Researcher: The target is acyl carrier protein from Hymenobacter terrenus, possibly just one domain of it: MTSATAFAPRSLQQQVLRIIGQRKSLRVRSLRLNLRLTQLYFDLLDVVDIILELESCFHITIPDDVPFVTLGDFVNYVATHTTPPAKR

The starting binder is a nanobody, numbered sequentially along its chain: QVQLQESGGGLVQPGGSLRLSCAASGSIFSKLVMGWYRQTPGNQRELVATISGYGRITYADSLKGRFTISRENAENTVYLQMNSLKPEDTAIYYCKYLEAIDEFSYKSYWGQGTQVTVSS

Predicted starting complex, target first:
């Protein structure tokens, strides 16, 4: 079985959660989508770091007016914005 | 309001080095995050490196070890030291500044960009 699709879509959630957890050295298996940023003691710098890493990893641009409250908000944003748009 | 002035770009041979700088001016009440993105034709801007007001640093994984970001606390200036440059580093490099608005909100500002060309 080849590994040509290392970034398979079913692992997108885990990739996002890994990026988030790295800010606090948390493992993905300890992260639930309904956790709030405040419950994990994230501050604005952590949130900005997460956003910048997501932009780099998924090649997207995240507007500065998106309200991220839970971990699921990050996963949902990436999942709905990394679908390849029509090329121009 | 906030204005960003980039400098230090130019033409360099493979293996060479460049130091980019970005000075922020205007009404600056918070130095939440400053950083660098780069863009090649036909592609979206991609993160290169960021540094927070408290010195927290982030690098794009692919650039780790060759680029170093730093800041000058007294002058609202961020630097990107680029070593061991390769032709694939050729791009327009943009400075970005992020201003805190409230607990989890920020506003971003972009510089005009400075061209870096790595060619023999």
């Amino acid at each position: 079985m080849t590994s040509a699709t290392a970034f398979a879509p079913r692992s997108l959630q885990q990739q996002v959660l890994r990026i988030i957890g790295q800010r606090k050295s948390l493992r993905v298996r300890s992260l639930r989508l309904n956790l709030r940023l405040t419950q994990l003691y994230f501050d604005l710098l952590d949130v900005v770091d997460i956003i910048l890493e997501l932009e780099s990893c998924f090649h997207i641009t995240i507007p500065d007016d998106v309200p991220f409250v839970t971990l699921g908000d990050f996963v949902n944003y990436v999942a709905t914005h990394t679908t390849p748009p029509a090329k121009r | 309001q906030v204005q960003l002035q980039e400098s230090g770009g130019g033409l360099v041979q493979p293996g060479g080095s460049l130091r980019l700088s970005c000075a922020a001016s205007g009404s600056i009440f918070s130095k939440l995050v400053m950083g660098w993105y780069r863009q090649t034709p036909g592609n979206q801007r991609e993160l290169v490196a960021t540094i927070s007001g408290y010195g927290r640093i982030t690098y794009a994984d692919s650039l780790k070890g060759r680029f170093t970001i730093s800041r000058e606390n007294a002058e609202n200036t961020v630097y990107l030291q680029m070593n061991s440059l390769k032709p694939e580093d050729t791009a327009i490099y943009y400075c970005k500044y992020l201003e805190a608005i409230d607990e989890f909100s920020y506003k971003s500002y972009w510089g005009q960009g400075t061209q870096v060309t790595v060619s023999s």

Where does it sit?

Modeller: On a largely helical face, where the target's hydrophobic L44, L45, V48, I51 and L52 lie among acidic residues such as D46, D49, E55 and the loop residue D64. The binder's L32, V33, Y54, L98 and Y106 cover much of the hydrophobic patch, while its R56 and K96 form salt bridges. Every structure and binding outcome here is computed, not measured. Each variant is compared with the template, the best design so far.

Researcher: What does R to Y at position 56 do?

Modeller: It ranks lower. In the template, this CDR2 arginine pairs with the target's D46 and D49. Tyrosine has no charge to offer them, which may matter in this setting, but the variant's placement is too uncertain to show new contacts.

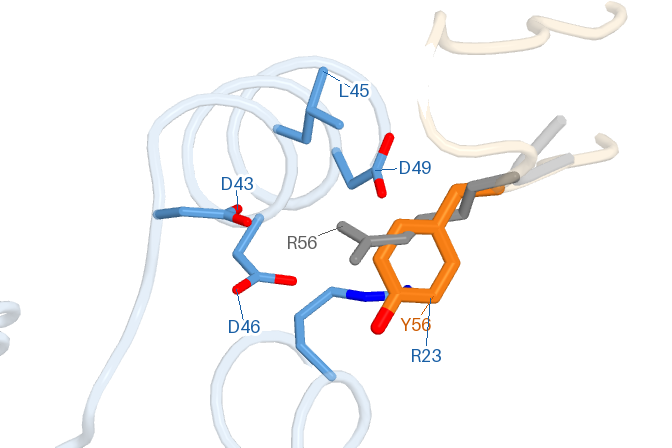
R to Y at position 56, overlaid on the template's pose near target D46 and D49, with the old side chain gray, the new one orange and target residues blue. In every panel, a dashed line is a polar contact in that particular model; the discussion ignores those that don't recur across predictions.

Researcher: And L to K at position 32 with R to L at position 56?

Modeller: That variant scores below the template and has no reliable pose. The binder's L32, in CDR1, rests against target L44 and L45, so lysine would bring a charge to a greasy spot. The arginine's salt bridges are also given up. Either could be responsible.

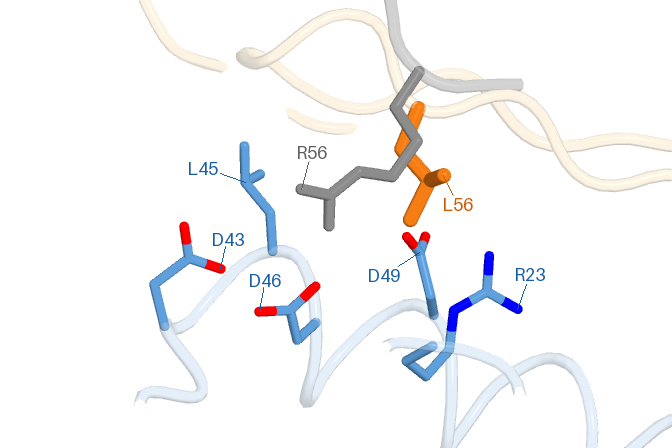
R to L at position 56, laid onto the template's pose beside target D46 and D49.

Researcher: How about V to D at position 33, Y to F at position 54 and Y to H at position 106?

Modeller: Together they come out behind in the prediction. In the template, binder V33 meets target V48 and L52, binder Y54 meets L45, and binder Y106 meets V48, I51 and D64. Burying an aspartate beside hydrophobic residues is usually costly, but with no dependable pose and simultaneous mutations, that is only a suspicion.

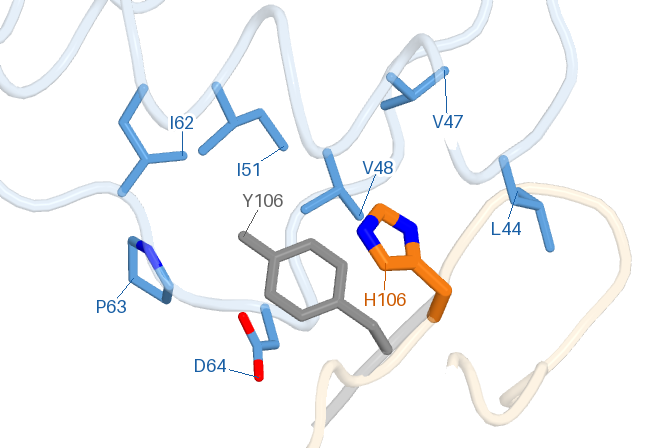
Y to H at position 106, with target V48, I51 and D64.

Researcher: Take R to S at position 56, K to R at position 96 and E to K at position 103.

Modeller: This variant is predicted to bind more weakly, and its position on the target is unresolved. Serine cannot replace the salt bridges of binder R56. In CDR3, arginine keeps the charge with which K96 pairs with target E55 but alters its shape, and lysine reverses the charge of E103, which only grazes target L44. Their effects cannot be separated.

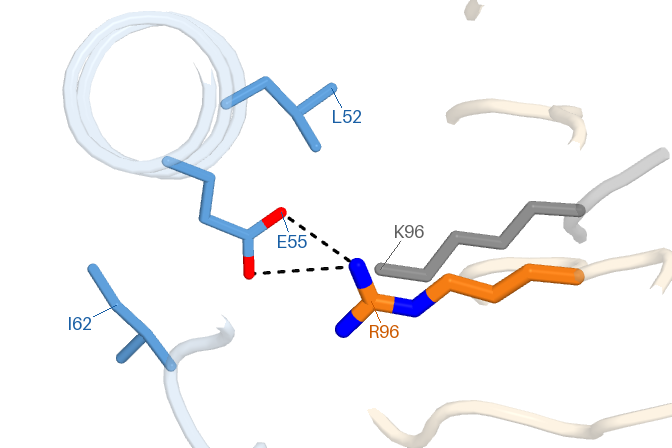
K to R at position 96, near target L52, E55 and I62.

Researcher: What about A to I at position 100 and S to M at position 105?

Modeller: The pair ranks lower. Both original CDR3 residues are small and just brush target L44. Larger hydrophobic side chains might crowd the loop, but the prediction gives no trustworthy arrangement to check that against.

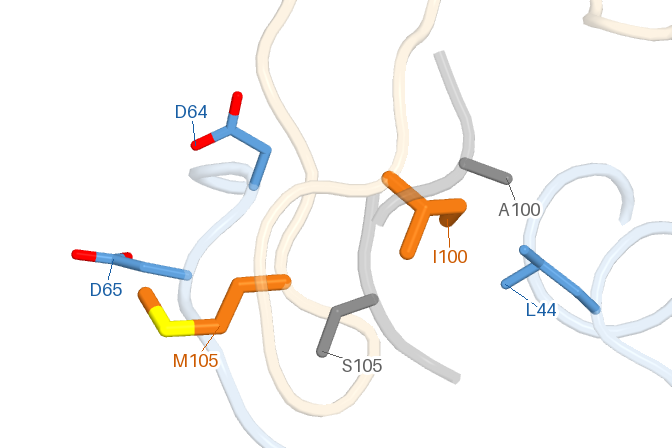
A to I at position 100 and S to M at position 105, superimposed on the template's pose near target L44 and D64.

Researcher: And Y to R at position 106?

Modeller: It ranks higher and becomes the template. The CDR3 tyrosine lay against target V48, I51 and D64, whereas arginine hydrogen-bonds to the backbone of target D64 and V66. Its long side chain ends in hydrogen-bond donors, which plausibly suit a loop's exposed carbonyls. Elsewhere, binder S52 gains a hydrogen bond to target D49, while binder R56 loses its salt bridge there and binder S108 loses its backbone hydrogen bond with target D64.

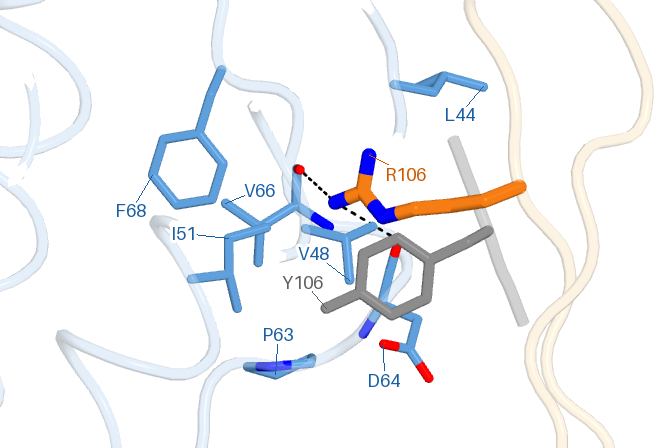
Y to R at position 106, among target V48, I51, D64 and V66.

Researcher: What happens with I to T at position 28, T to I at position 58 and F to W at position 104?

Modeller: The variant scores far below the template, with no credible pose. Beforehand, binder I28 in CDR1 has no lasting target contact, T58 in CDR2 leans on target L52, and F104 in CDR3 skims target L44. Those contacts do not explain so large a drop.

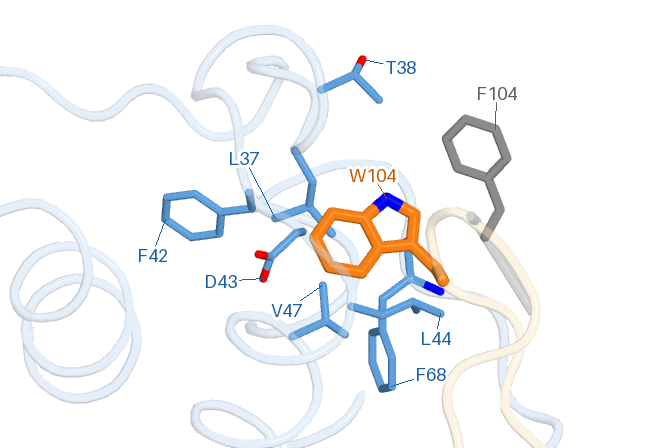
F to W at position 104, overlaid on the template's pose near target T38, D43 and L44.

Researcher: And just T to I at position 58 with F to W at position 104?

Modeller: That also ranks lower, though by less. Isoleucine keeps the contact with target L52, and tryptophan reaches target T38 and V69. However, binder V33 loses target L52, and the framework's Y37 and R45 lose target E55 and T61, which may outweigh the gains. The comparison suggests that threonine at binder position 28 added to the previous drop, perhaps by unsettling CDR1.

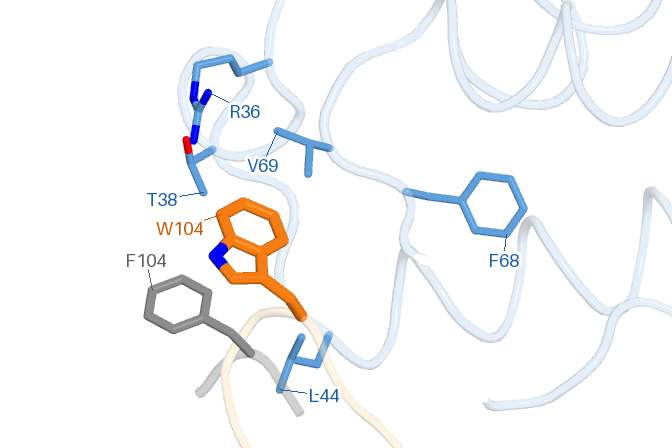
F to W at position 104, with target T38, L44 and V69.

Researcher: What does K to R at position 107 do?

Modeller: It comes out behind in the prediction, and the binder's placement becomes uncertain. This CDR3 lysine has no consistent contact with the target and the charge is unchanged, so the contacts offer no explanation.

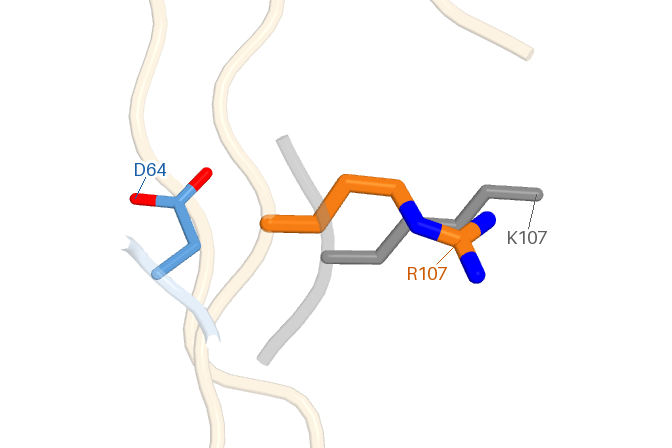
K to R at position 107, near target D64.

Researcher: How about G to S at position 53, L to I at position 98 and F to W at position 104?

Modeller: This variant is predicted to bind much more tightly and is the new template. Serine, like the CDR2 glycine, only grazes target L45. In CDR3, leucine touched target V48 and D64, while isoleucine sits against V48 and L52, a better hydrophobic match. Tryptophan trades a glancing contact with target L44 for a seat against T38 and D43. Binder R106 also settles onto target V48 and I51 and hydrogen-bonds to the backbone of P63, although framework contacts with target E55 and T61 go. A better CDR3 fit is a reasonable inference, but no single mutation earns the credit, and the same tryptophan appears in variants that ranked lower.

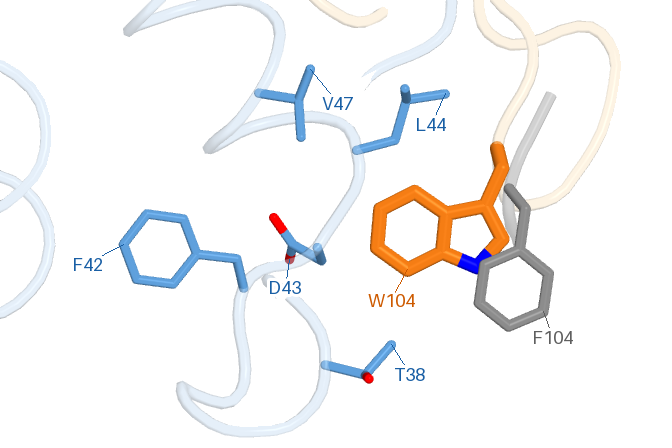
F to W at position 104, beside target T38, D43 and V47.

Researcher: Consider L to P at position 32 with S to A at position 108.

Modeller: They rank far lower, and no pose can be trusted. Binder L32 covers target L44 and L45, and binder S108 now hydrogen-bonds to target D64 through both backbone and side chain. Proline shortens the hydrophobic reach and constrains CDR1, while alanine lacks the hydroxyl. Either loss could contribute.

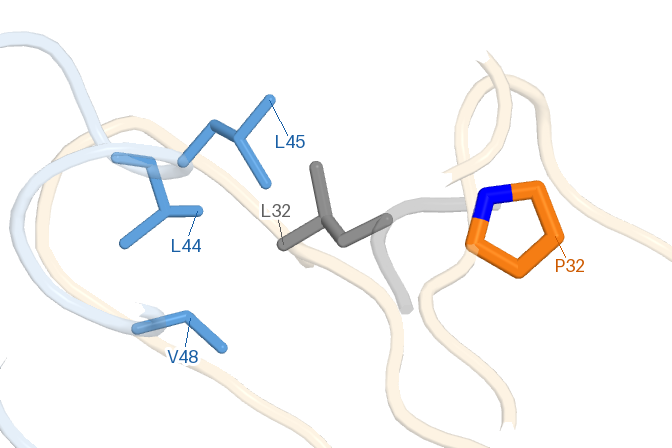
L to P at position 32, laid onto the template's pose by target L44, L45 and V48.

Researcher: And L to F at position 32, E to Q at position 103 and S to G at position 108?

Modeller: The result is far below the template, and the pose shifts. Phenylalanine merely brushes target L45, where leucine covered both L44 and L45. Glutamine stays peripheral, near target L44 and F68, and glycine loses the hydrogen bonds to target D64. Binder W104 also leaves target T38 and D43. New contacts, from binder R56 to target D46 and binder A100 to target L44, apparently do not compensate.

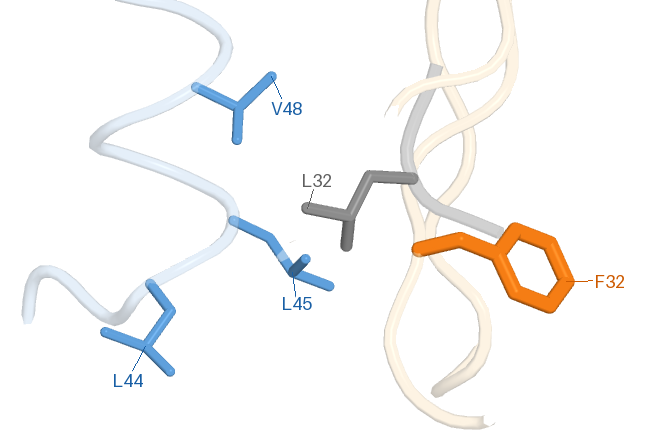
L to F at position 32, with target L44, L45 and V48.

Researcher: What about K to F at position 31 with K to R at position 107?

Modeller: This pair comes out ahead in the prediction and is carried forward as the template. Binder position 31, in CDR1, has no stable target contact either way, and position 107 only skims target D64 before and after, so the contacts do not explain the gain. The arginine alone ranked lower on an earlier template, so either the phenylalanine or the changed surroundings may matter.

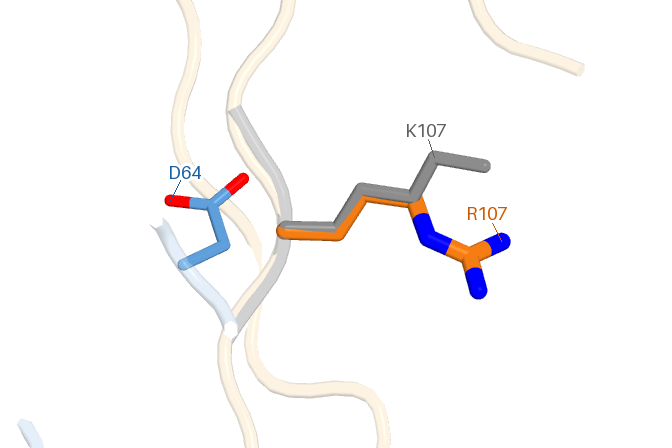
K to R at position 107, beside target D64.

Researcher: How does L to F at position 32 fare with R to I at position 106?

Modeller: It is predicted to bind far more weakly, without a reliable pose. By now binder R106 lies along target L44, V48, I51 and D64 and hydrogen-bonds to the backbone of P63 and V66. An isoleucine side chain cannot make those bonds. The leucine covering target L44 and L45 is replaced too, so the blame may be shared.

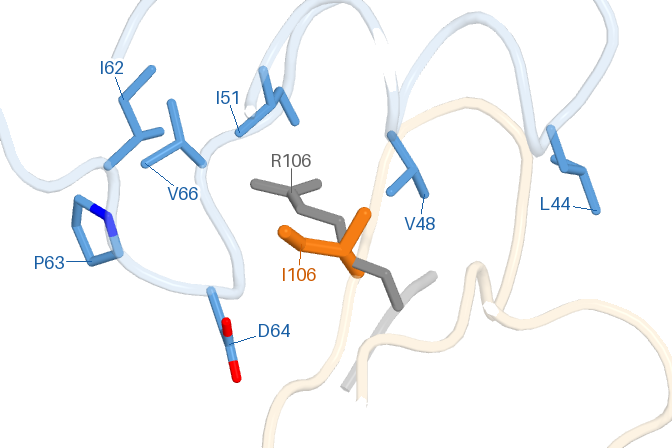
R to I at position 106, among target V48, I51, P63 and V66.

Researcher: And R to Y at position 106 alone?

Modeller: It scores below the template. Tyrosine touches the same target L44, V48, I51 and D64, but the hydrogen bonds to the P63 and V66 backbone vanish, and binder V33 loses target V48. Arginine is thus preferred in both directions of this swap, probably because it both covers the patch and bonds to the loop.

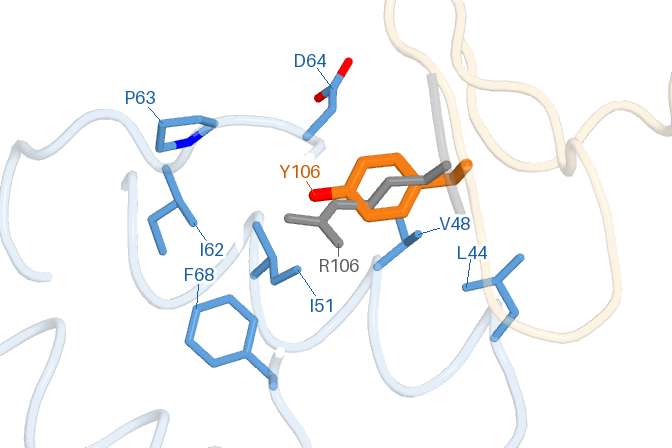
R to Y at position 106, with target L44, V48, I51, P63 and D64.

Researcher: What about R to Y at position 56, T to I at position 58 and D to S at position 102?

Modeller: The variant ranks about level, so the template stays. Binder R56 pairs with target D49 but sits near the like-charged target R23. Tyrosine instead rests on D49 and hydrogen-bonds to target E53. Isoleucine reaches target L52 and E53, where threonine now has no steady contact, and binder position 102 still just grazes target L44. Some framework contacts return, while binder W104 loses target V47. The trades seem to cancel, so the salt bridge is replaceable in this context.

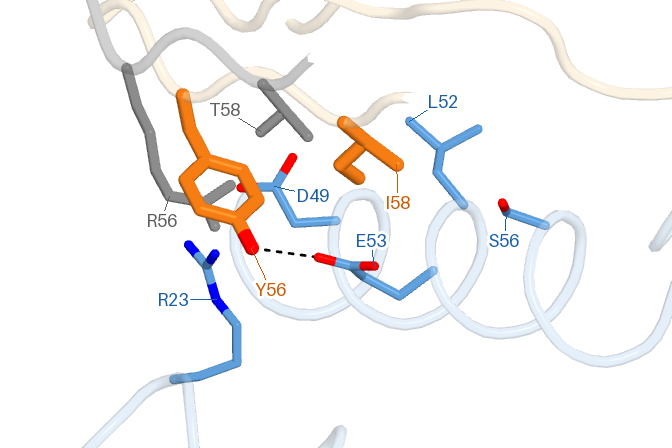
R to Y at position 56 and T to I at position 58, near target R23, D49, L52 and E53.

Researcher: Which design is best overall?

Modeller: The current template, which ranks far above the start and has a confidently predicted interface. It carries F31, S53, I98, W104, R106 and R107: QVQLQESGGGLVQPGGSLRLSCAASGSIFSFLVMGWYRQTPGNQRELVATISSYGRITYADSLKGRFTISRENAENTVYLQMNSLKPEDTAIYYCKYIEAIDEWSRRSYWGQGTQVTVSS

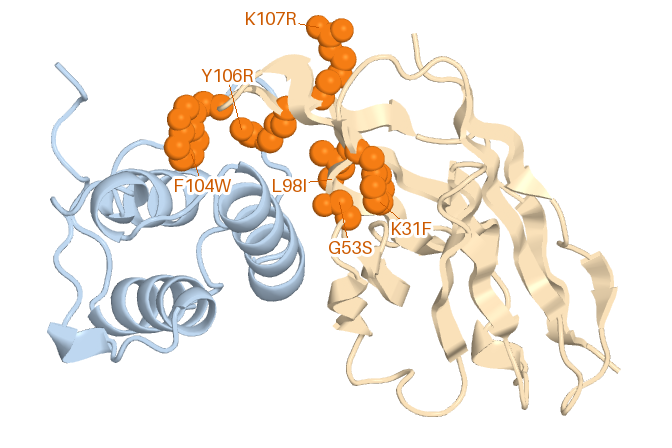
The whole final complex, with the target pale blue, the binder pale orange and side chains that differ from the start as orange spheres.

Researcher: So what does this target want from a binder?

Modeller: The predictions favor hydrophobic cover for its helical patch, with hydrogen bonds to the neighboring loop. The clearest preference is arginine at binder position 106, spanning target V48 and I51 and bonding to the backbone of P63 and V66. Aliphatic binder residues cover the center: L32 on target L44 and L45, V33 on V48, and I98 on V48 and L52. At the rim, binder Y54 meets target L45, binder W104 lies against T38, D43 and V47, and the hydroxyl of binder S108 bonds to D64. Binder position 56 faces target D49 and suits arginine, or tyrosine with accompanying changes.

The predictions disfavor trading R106 for tyrosine. Variants that put charge at binder positions 32 or 33, proline or phenylalanine at 32, or remove the hydroxyl at 108 also rank lower, though those mutations always come with others, so the evidence against each is less direct.